# Fitting a nanobody to a PilZ domain-containing protein

This site on a PilZ domain-containing protein from Bacillaceae posed a problem of mixed chemistry. Isoleucines, a leucine and a phenylalanine lay among acidic and basic residues, many of them in loops. A binder had to cover nonpolar surface without stripping water from charged groups and leaving them unpaired.

Target sequence: MRFKRQEAFRYQFGQPLPCTFRIVRIDNKEIESDKGAAEIHDISPRGMRIKTSLDIPPRPRDIQIEVTFMLNDVEFSFIGTLVWQRKTTGDYYYGLQLLLSFQQEEILIREIKRYAVLHNSRQRP

Starting nanobody (VHH): EVKLVESGGGLVQPGGSLRLSCAASGRSISNFYMGWYRQTPGKQRDLVAGINSRGSTEYGDSVKGRFTISRDNTKNTVYLQMNSLKPEDTAVYYCAALRVSVSTGELYEYWGQGTQVTVSS

Structure prediction before any mutation:
């Protein structure tokens, strides 16, 4: 057995990072979707936690979304699967499972580390 | 509400051609992903061809190069041109109109009743 990479690098944004998303597949069928606004609260190569006012129940459906965001003037666009939803007052949190290529992961980790150095005084739990 | 009605199915010999039509009514399909799916008994529906609102197309591996999807939004209609038909193309073909509005949380998923295509000598 061989470790493919270190323990997942998870970063919690002190100020949630703005993003946009659209739904790209429901139950393995491509679908047309407008764009929604959301915020990324934490991120790793394996997943992210996002918050939006939009109710997108992931169960029993298999829902894939495309999330687009800027980090250090680098644009990222990832496709992931919604795995859980948690309702709060007026908003919803979603867990999104990502499956990144080695190159996508490498670039993401590099930019998160740069971001963390620049914004360490603004981090919040 | 969107109602989808397929037509153009039938019996055809191997190597032949058919053109399926999917006429939509109730509202415009111009902002929907439109797809053709097929199903044989005992199996799940498989994507045959799809076309999004911008005209970008998607094809199942077994039909690439032989089938062509197109849409005519002025006629509210989607077509599937099927060439070089093979016995394994025998199935019920369904038209689908698929859209979600993230701003309202509404899923719009409409299916036709299906049209039989049989490829047999």
């Amino acid at each position: 057995m061989r470790f493919k990479r270190q323990e997942a690098f998870r970063y919690q944004f002190g100020q949630p990072l703005p993003c946009t998303f659209r739904i790209v597949r429901i139950d393995n069928k491509e679908i047309e979707s407008d764009k929604g606004a959301a915020e990324i609260h934490d991120i790793s190569p394996r997943g992210m936690r996002i918050k939006t006012s939009l109710d997108i129940p992931p169960r029993p459906r298999d829902i894939q979304i495309e999330v687009t965001f800027m980090l250090n003037d680098v644009e990222f666009s990832f496709i992931g699967t919604l795995v859980w939803q948690r309702k709060t007052t007026g908003d919803y949190y979603y867990g999104l499972q990502l499956l990144l290529s080695f190159q996508q992961e490498e670039i993401l980790i590099r930019e998160i580390k740069r971001y963390a150095v620049l914004h360490n005084s603004r981090q919040r739990p | 509400e969107v109602k989808l009605v397929e037509s153009g199915g039938g019996l055809v010999q191997p190597g032949g051609s058919l053109r399926l039509s999917c006429a939509a009514s109730g509202r415009s399909i111009s902002n929907f992903y439109m797809g053709w799916y097929r199903q044989t008994p005992g199996k799940q529906r498989d994507l045959v061809a799809g076309i999004n609102s911008r005209g970008s197309t998607e094809y199942g591996d077994s039909v690439k190069g032989r089938f062509t999807i197109s849409r005519d939004n002025t006629k509210n209609t989607v077509y599937l041109q099927m060439n070089s038909l093979k016995p394994e193309d025998t199935a019920v073909y369904y038209c689908a109109a698929l859209r979600v509005s993230v701003s309202t949380g509404e899923l719009y998923e409409y299916w036709g009743q299906g049209t039989q295509v049989t490829v047999s000598s």

All structures and binding outcomes here were computed, with no affinity measurements behind them. A script chose the substitutions, and each candidate was compared with the parent sequence, meaning the best design up to that point. Numbering runs sequentially along each chain and follows no antibody scheme.

## Candidate 1

The binder received asparagine in place of Arg54 in CDR2, plus arginine for Leu98 and glutamine for Val102 in CDR3. Arg54 had grazed target Glu32, while Leu98 had lain against target Lys29 and Ile31 and paired backbones with Glu32. Val102 had nestled among target Phe21, Ile23, Asp34, Lys35 and Leu54.

The candidate ranked far lower and gave no reliable bound structure. Making two nonpolar contact residues polar was a plausible cause.

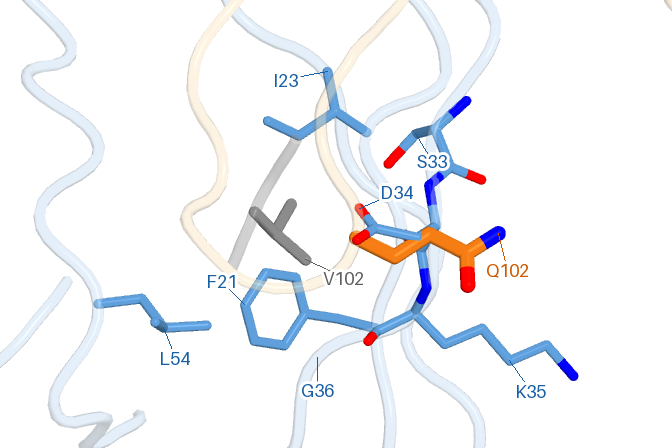
Glutamine for Val102, overlaid on the parent's pose near target Phe21, Ile23 and Leu54, with the old side chain gray, the new one orange and target residues blue. Here and below, any dashes link polar atoms that lie close in one sampled model; the discussion ignores those that don't recur across predictions.

## Candidate 2

CDR3 took tyrosine in place of Val100 and alanine in place of Ser103. Val100 had touched target Ile23, Ile31 and Ser33 and paired backbones with Glu32. Ser103 had only skimmed target Asp34 and Leu54.

This pair ranked higher and was carried forward. Tyr100 kept the backbone bond and both isoleucine contacts, trading target Ser33 for Ile26, while Ala103 remained peripheral. Wider nonpolar coverage by the ring probably helped, although neither substitution was tested alone.

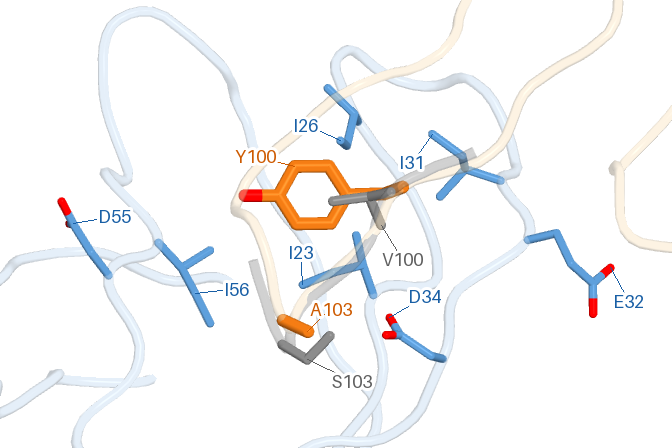
Tyrosine for Val100 and alanine for Ser103, with target Ile23, Ile26, Ile31 and Asp34.

## Candidate 3

Next came aspartate in place of Ser101 and arginine in place of Val102, both in CDR3. Ser101 had brushed target Asp34, and Val102 had contacted that residue along with Phe21, Ile23 and Leu54.

Predicted binding was sharply diminished, and no dependable complex emerged. The target's nonpolar patch may have offered arginine little compensation for shedding water.

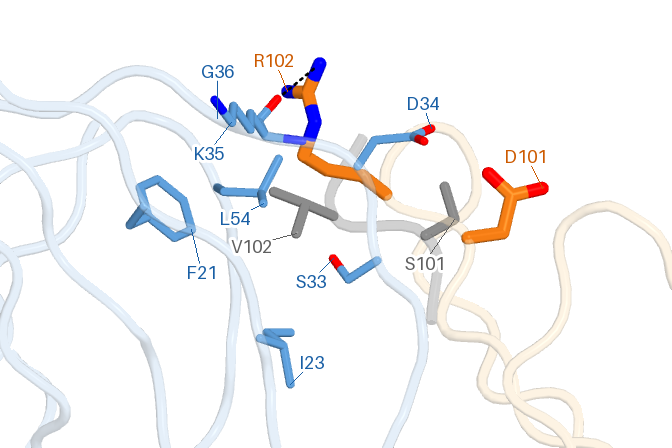
Arginine for Val102 and aspartate for Ser101, with target Phe21, Ile23, Asp34 and Leu54.

## Candidate 4

This candidate carried lysine in place of Tyr33 in CDR1, with glutamine for Tyr100 and asparagine for Gly105 in CDR3. Tyr33 had rested along target Glu30, Ile31 and Glu32. Tyr100 had covered the target's isoleucine cluster, and Gly105 had just reached target Asp55.

It ranked much lower, and its placement was uncertain. Losing two aromatic rings likely removed too much packing surface.

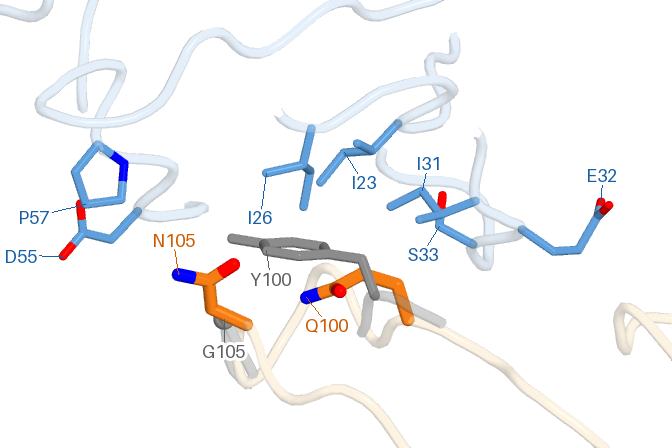
Glutamine for Tyr100 and asparagine for Gly105, with target Ile23, Ile26, Ile31 and Asp55.

## Candidate 5

Alanine went in place of Tyr33, tyrosine in place of CDR2's Ser53, and isoleucine in place of Ala103. Tyr33 had spanned target Glu30 to Glu32, Ser53 had hydrogen-bonded to Glu32, and Ala103 had made only glancing contacts.

The set was predicted to diminish binding greatly. Ala33 touched the same residues, but Tyr53 lacked serine's side-chain hydrogen bond, and binder Tyr100 lost target Ile31. Thinner packing and the missing bond may both have mattered.

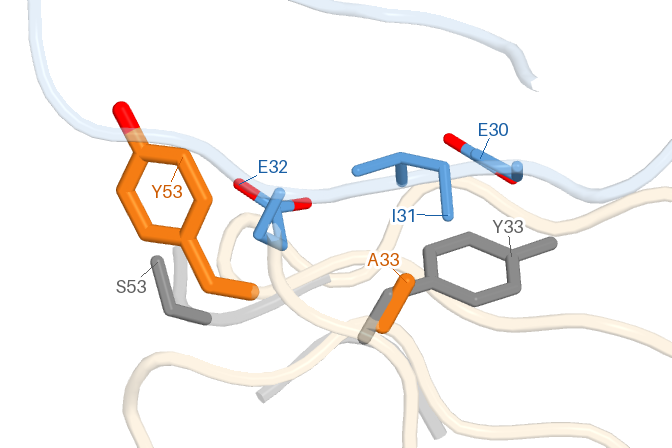
Alanine for Tyr33 and tyrosine for Ser53, beside target Glu30, Ile31 and Glu32.

## Candidate 6

The substitutions were tryptophan in place of Phe32 in CDR1, with phenylalanine for Ser101 and aspartate for Leu107 in CDR3. All three originals had touched the target lightly: Phe32 at Glu32, Ser101 at Asp34, and Leu107 at Ile26, Ile31 and Arg61.

The result ranked far below the parent sequence. Trp32 stayed marginal, Phe101 leaned on target Asp34, and Asp107 formed a salt bridge with target Arg61. These contacts did not explain the drop.

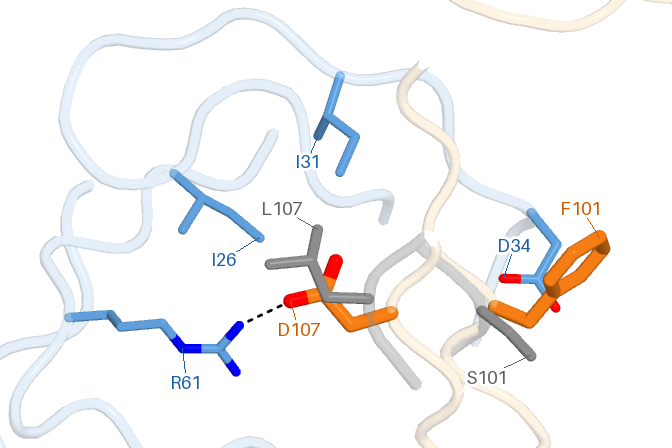
Aspartate for Leu107 and phenylalanine for Ser101, with target Ile26, Ile31, Asp34 and Arg61.

## Candidate 7

Glutamate appeared in place of both Leu98 and Ser101, and serine in place of Ala103. Leu98 had engaged target Lys29, Ile31 and the Glu32 backbone, whereas the other two had grazed target Asp34.

Modelled binding fell steeply. Glu98 made a salt bridge with target Lys29 but lost the backbone bond, and binder positions 33, 98 and 100 all stopped packing against target Ile31. The ion pair and new contacts elsewhere apparently could not repay those losses.

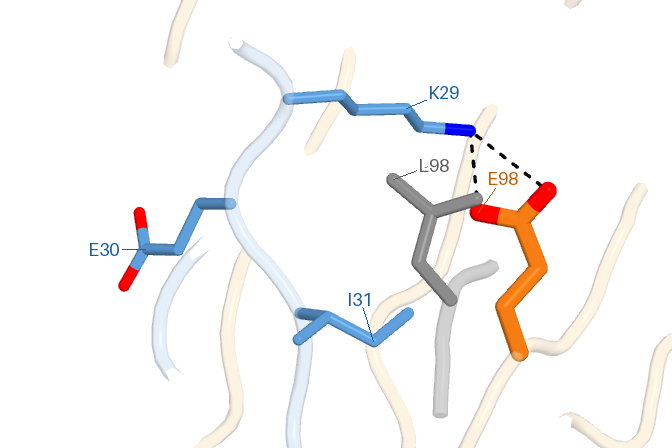
Glutamate for Leu98, beside target Lys29, Glu30 and Ile31.

## Candidate 8

Here the binder had valine in place of Tyr33 and tyrosine in place of Leu98. Both old residues had contacted target Ile31 and Glu32.

The pair ranked far lower. Each new side chain retained its predecessor's packing partners, but position 98 lost its backbone bond to target Glu32, and framework Tyr37 left target Lys29. The bulkier Tyr98 may have disturbed the backbone pairing, while Val33 offered less surface.

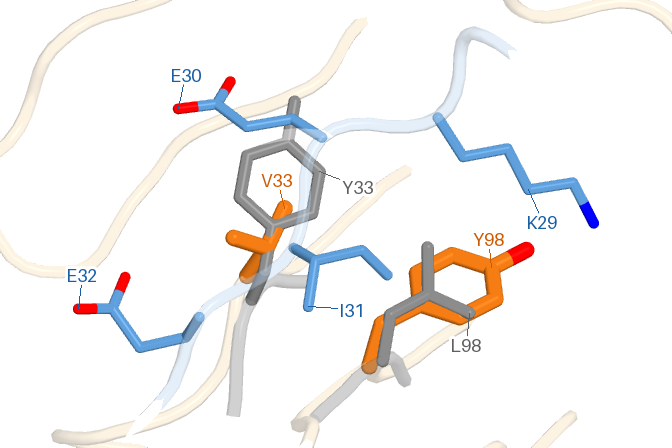
Tyrosine for Leu98 and valine for Tyr33, with target Lys29 through Glu32.

## Candidate 9

Proline was tried in place of Tyr33, together with asparagine in place of Tyr100. The two rings had shared target Ile31, with Tyr100 also reaching Ile23 and Ile26.

A large loss of binding was predicted, with no trustworthy docked arrangement. Reduced nonpolar coverage was a likely cause, and proline may also have distorted CDR1.

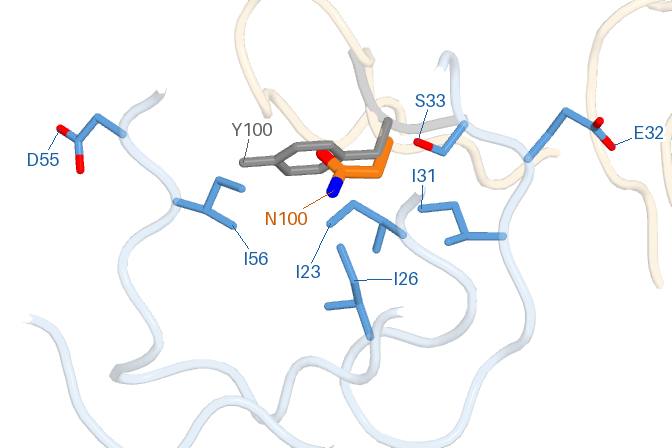
Asparagine for Tyr100, overlaid on the parent's pose near target Ile23, Ile26 and Ile31.

## Candidate 10

This design put asparagine in place of Tyr33 and histidine in place of Ser53. The tyrosine had lain along target Glu30 to Glu32, and the serine had hydrogen-bonded to Glu32.

It ranked much lower. His53 preserved the hydrogen bonds, but Asn33 no longer packed against target Glu32. Binder Tyr37 and Tyr100 also lost target Lys29 and Ile31, respectively, suggesting a looser fit around that loop.

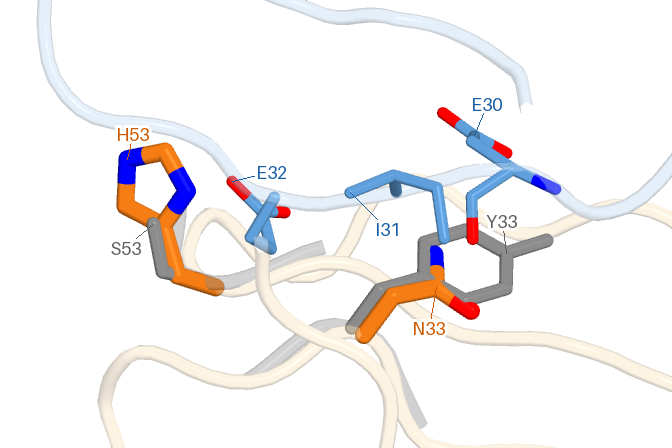
Asparagine for Tyr33 and histidine for Ser53, with target Glu30, Ile31 and Glu32.

## Candidate 11

The only substitution was threonine in place of Tyr33, whose ring had covered target Glu30, Ile31 and Glu32.

The candidate ranked lower. Thr33 touched target Glu30 and hydrogen-bonded to the Glu32 backbone, and binder Asn52 gained a bond to Glu30. However, both Thr33 and Tyr100 lacked packing against target Ile31. The ring's coverage seemed to be worth more than the added hydrogen bonds.

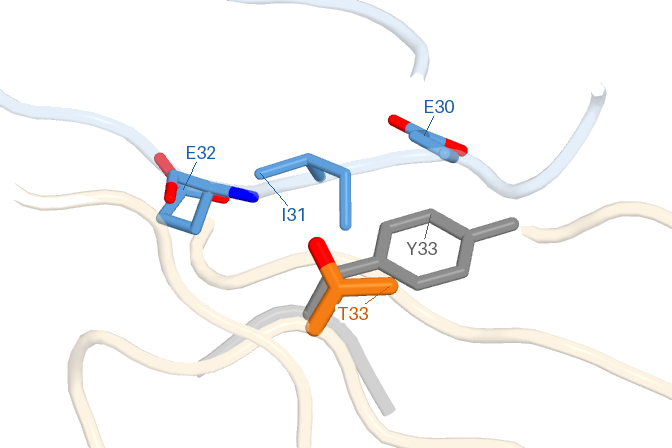
Threonine for Tyr33, beside target Glu30, Ile31 and Glu32.

## Candidate 12

Tyrosine in place of CDR2's Asn52 came with serine for Ala103 and glutamine for Gly105. The originals had sat at the fringe, respectively near target Glu30 and Glu32, Asp34 and Leu54, and Asp55.

Together they were predicted to diminish binding severely. Tyr52 and Gln105 bonded to the target backbone at Glu30 and Asp55, but binder Tyr33 lost target Glu30 and Ile31. The new ring may have crowded out the established one.

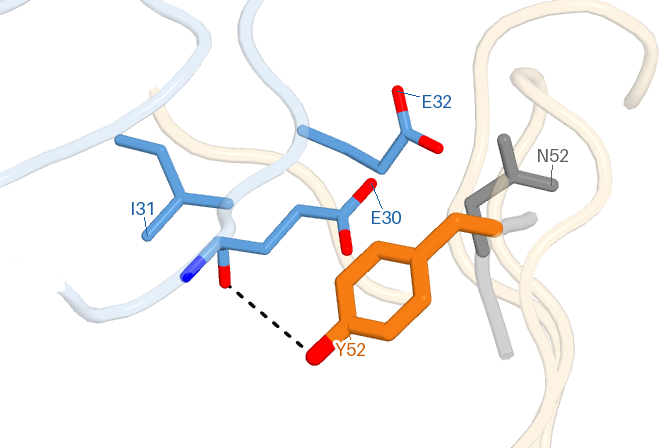
Tyrosine for Asn52, next to target Glu30, Ile31 and Glu32.

## Candidate 13

CDR3 received lysine in place of both Leu98 and Val102, plus aspartate for Glu109. Leu98 had pressed against target Lys29 and Ile31, Val102 had occupied the target's Phe21 patch, and Glu109 had brushed Lys29.

This combination ranked far lower and could not be placed with confidence. Charges at two nonpolar contacts were probably costly, and target Lys29 may have repelled Lys98.

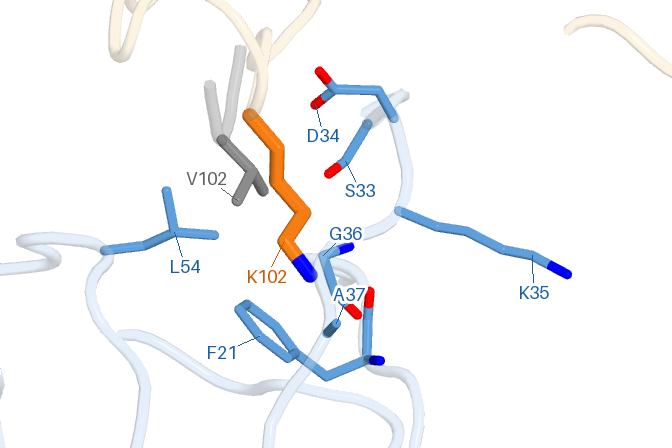
Lysine for Val102, overlaid on the parent's pose near target Phe21, Asp34 and Leu54.

## Candidate 14

Three neighbours changed, with serine in place of Tyr100, arginine for Ser101 and glutamate for Val102. Tyr100 and Val102 had covered the nonpolar surface around target Ile23, while Ser101 had skimmed target Asp34.

Computed binding dropped heavily, leaving no credible pose. Amide, basic and acidic residues at binder position 102 had now all accompanied large losses, consistent with a need for hydrocarbon there.

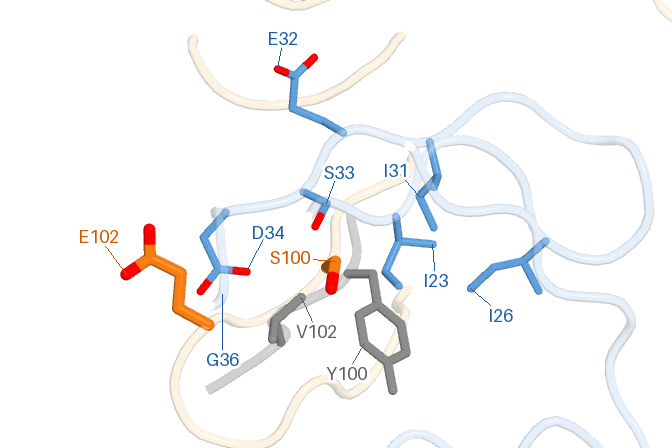
Serine for Tyr100 and glutamate for Val102, overlaid on the parent's pose near target Ile23, Ile31 and Asp34.

## Candidate 15

Histidine in place of CDR3's Arg99 was combined with glutamate for Ser101 and arginine for Glu109. Their target contacts had been faint: Arg99 with Ile31, Glu32 and Asp34, Ser101 with Asp34, and Glu109 with Lys29.

The candidate ranked far lower, without a reliable complex. Those light contacts explained little, though the altered charges may have matched the target loop poorly.

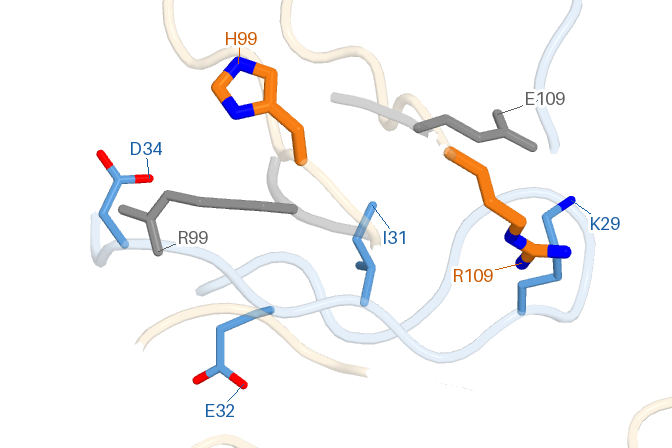
Histidine for Arg99 and arginine for Glu109, overlaid on the parent's pose near target Lys29, Glu32 and Asp34.

## Candidate 16

Glutamate in place of Ser101 was tested alone. The serine had made only slight contact with target Asp34.

The substitution was predicted to boost binding and joined the parent sequence. Glu101 also just grazed Asp34, so the contacts did not account for the gain. Its presence in candidates 7 and 15 showed how a favorable substitution could be masked by its companions.

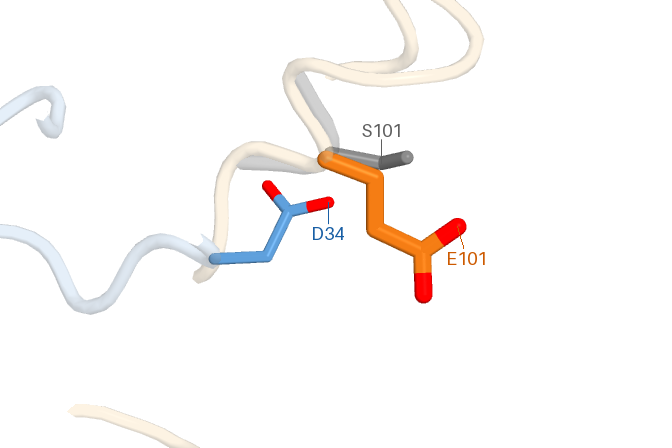
Glutamate for Ser101, beside target Asp34.

## Candidate 17

This candidate had lysine in place of Ser53, leucine for Arg99 and phenylalanine for Tyr100. Ser53 had hydrogen-bonded to target Glu32, Arg99 had skirted target Ile31 through Asp34, and Tyr100 had covered target Ile23, Ile26 and Ile31.

It ranked lower than its parent. Lys53 and Leu99 lay against target Glu32, but serine's side-chain bond was gone. Phe100 missed target Ile26, and binder Val102 lost target Ile23. Any of these losses could have contributed.

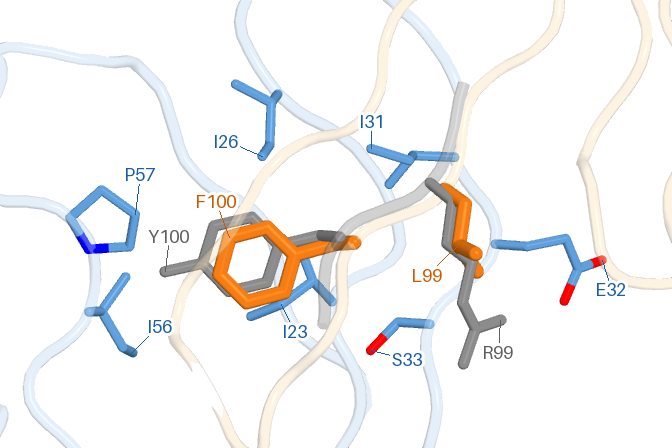
Phenylalanine for Tyr100 and leucine for Arg99, with target Ile23, Ile26, Ile31 and Glu32.

## Candidate 18

Isoleucine went in place of CDR2's Glu58, with leucine for Val102 and arginine for Ala103. Glu58 had formed a salt bridge with target Arg25 while sitting near the like-charged Glu30. Val102 had contacted target Phe21, Ile23, Asp34 and Leu54, and Ala103 had grazed the last two.

The trio ranked higher and was kept. Ile58 rested on target Glu30, Leu102 added target Lys35 and Ile56 to valine's contacts, and Arg103 formed a salt bridge with target Asp34. Relieved repulsion, fuller packing and the new ion pair plausibly outweighed the lost Arg25 bridge and the approach of binder Glu101 to Asp34.

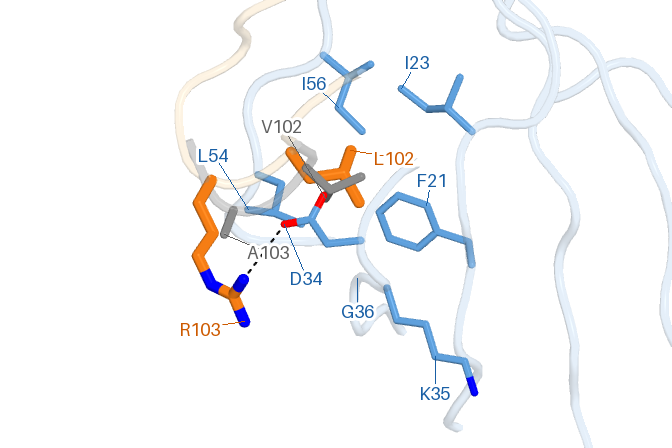
Leucine for Val102 and arginine for Ala103, with target Phe21, Ile23, Asp34, Leu54 and Ile56.

## What the predictions favored

Candidate 18 was the best design overall and ranked far higher than the start. It carried Ile58, Tyr100, Glu101, Leu102 and Arg103, and its interface was modelled with confidence.

Final sequence: EVKLVESGGGLVQPGGSLRLSCAASGRSISNFYMGWYRQTPGKQRDLVAGINSRGSTIYGDSVKGRFTISRDNTKNTVYLQMNSLKPEDTAVYYCAALRYELRTGELYEYWGQGTQVTVSS

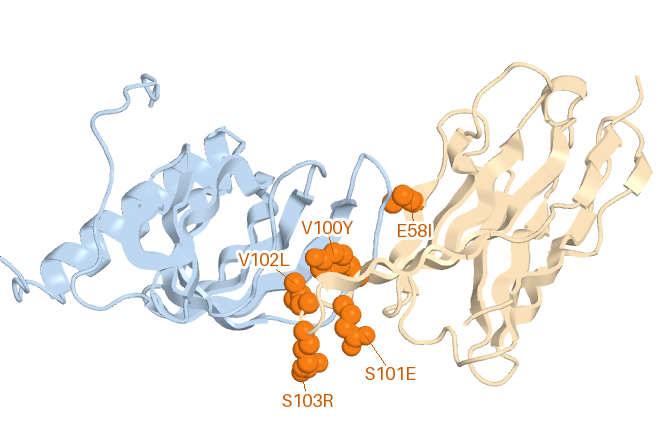
The final complex, with the target pale blue, the binder pale orange and side chains that differ from the start as orange spheres.

The predictions favored a CDR3 that paired backbones with target Glu32 through positions 98 and 100 while covering the nearby nonpolar surface. That meant leucine at 98 against target Ile31, tyrosine at 100 across target Ile23, Ile26 and Ile31, and an aliphatic residue at 102 against target Phe21 and Leu54. In CDR1, every candidate that replaced Tyr33 ranked lower.

Around that core, the preferred binder met target Glu32 with hydrogen bonds from Ser53 and a salt bridge from Arg54. It also set Arg103 against target Asp34 and uncharged Ile58 beside target Glu30, and it benefited from Glu101 for reasons that remained unclear. Only positions 33 and 101 were varied alone, so the other preferences were less certain.

The predictions argued against small polar, amide or charged side chains at binder positions 98, 100 and 102, and against shrinking Tyr33. They also disfavored new hydrogen bonds or salt bridges that came at the expense of packing around target Ile31.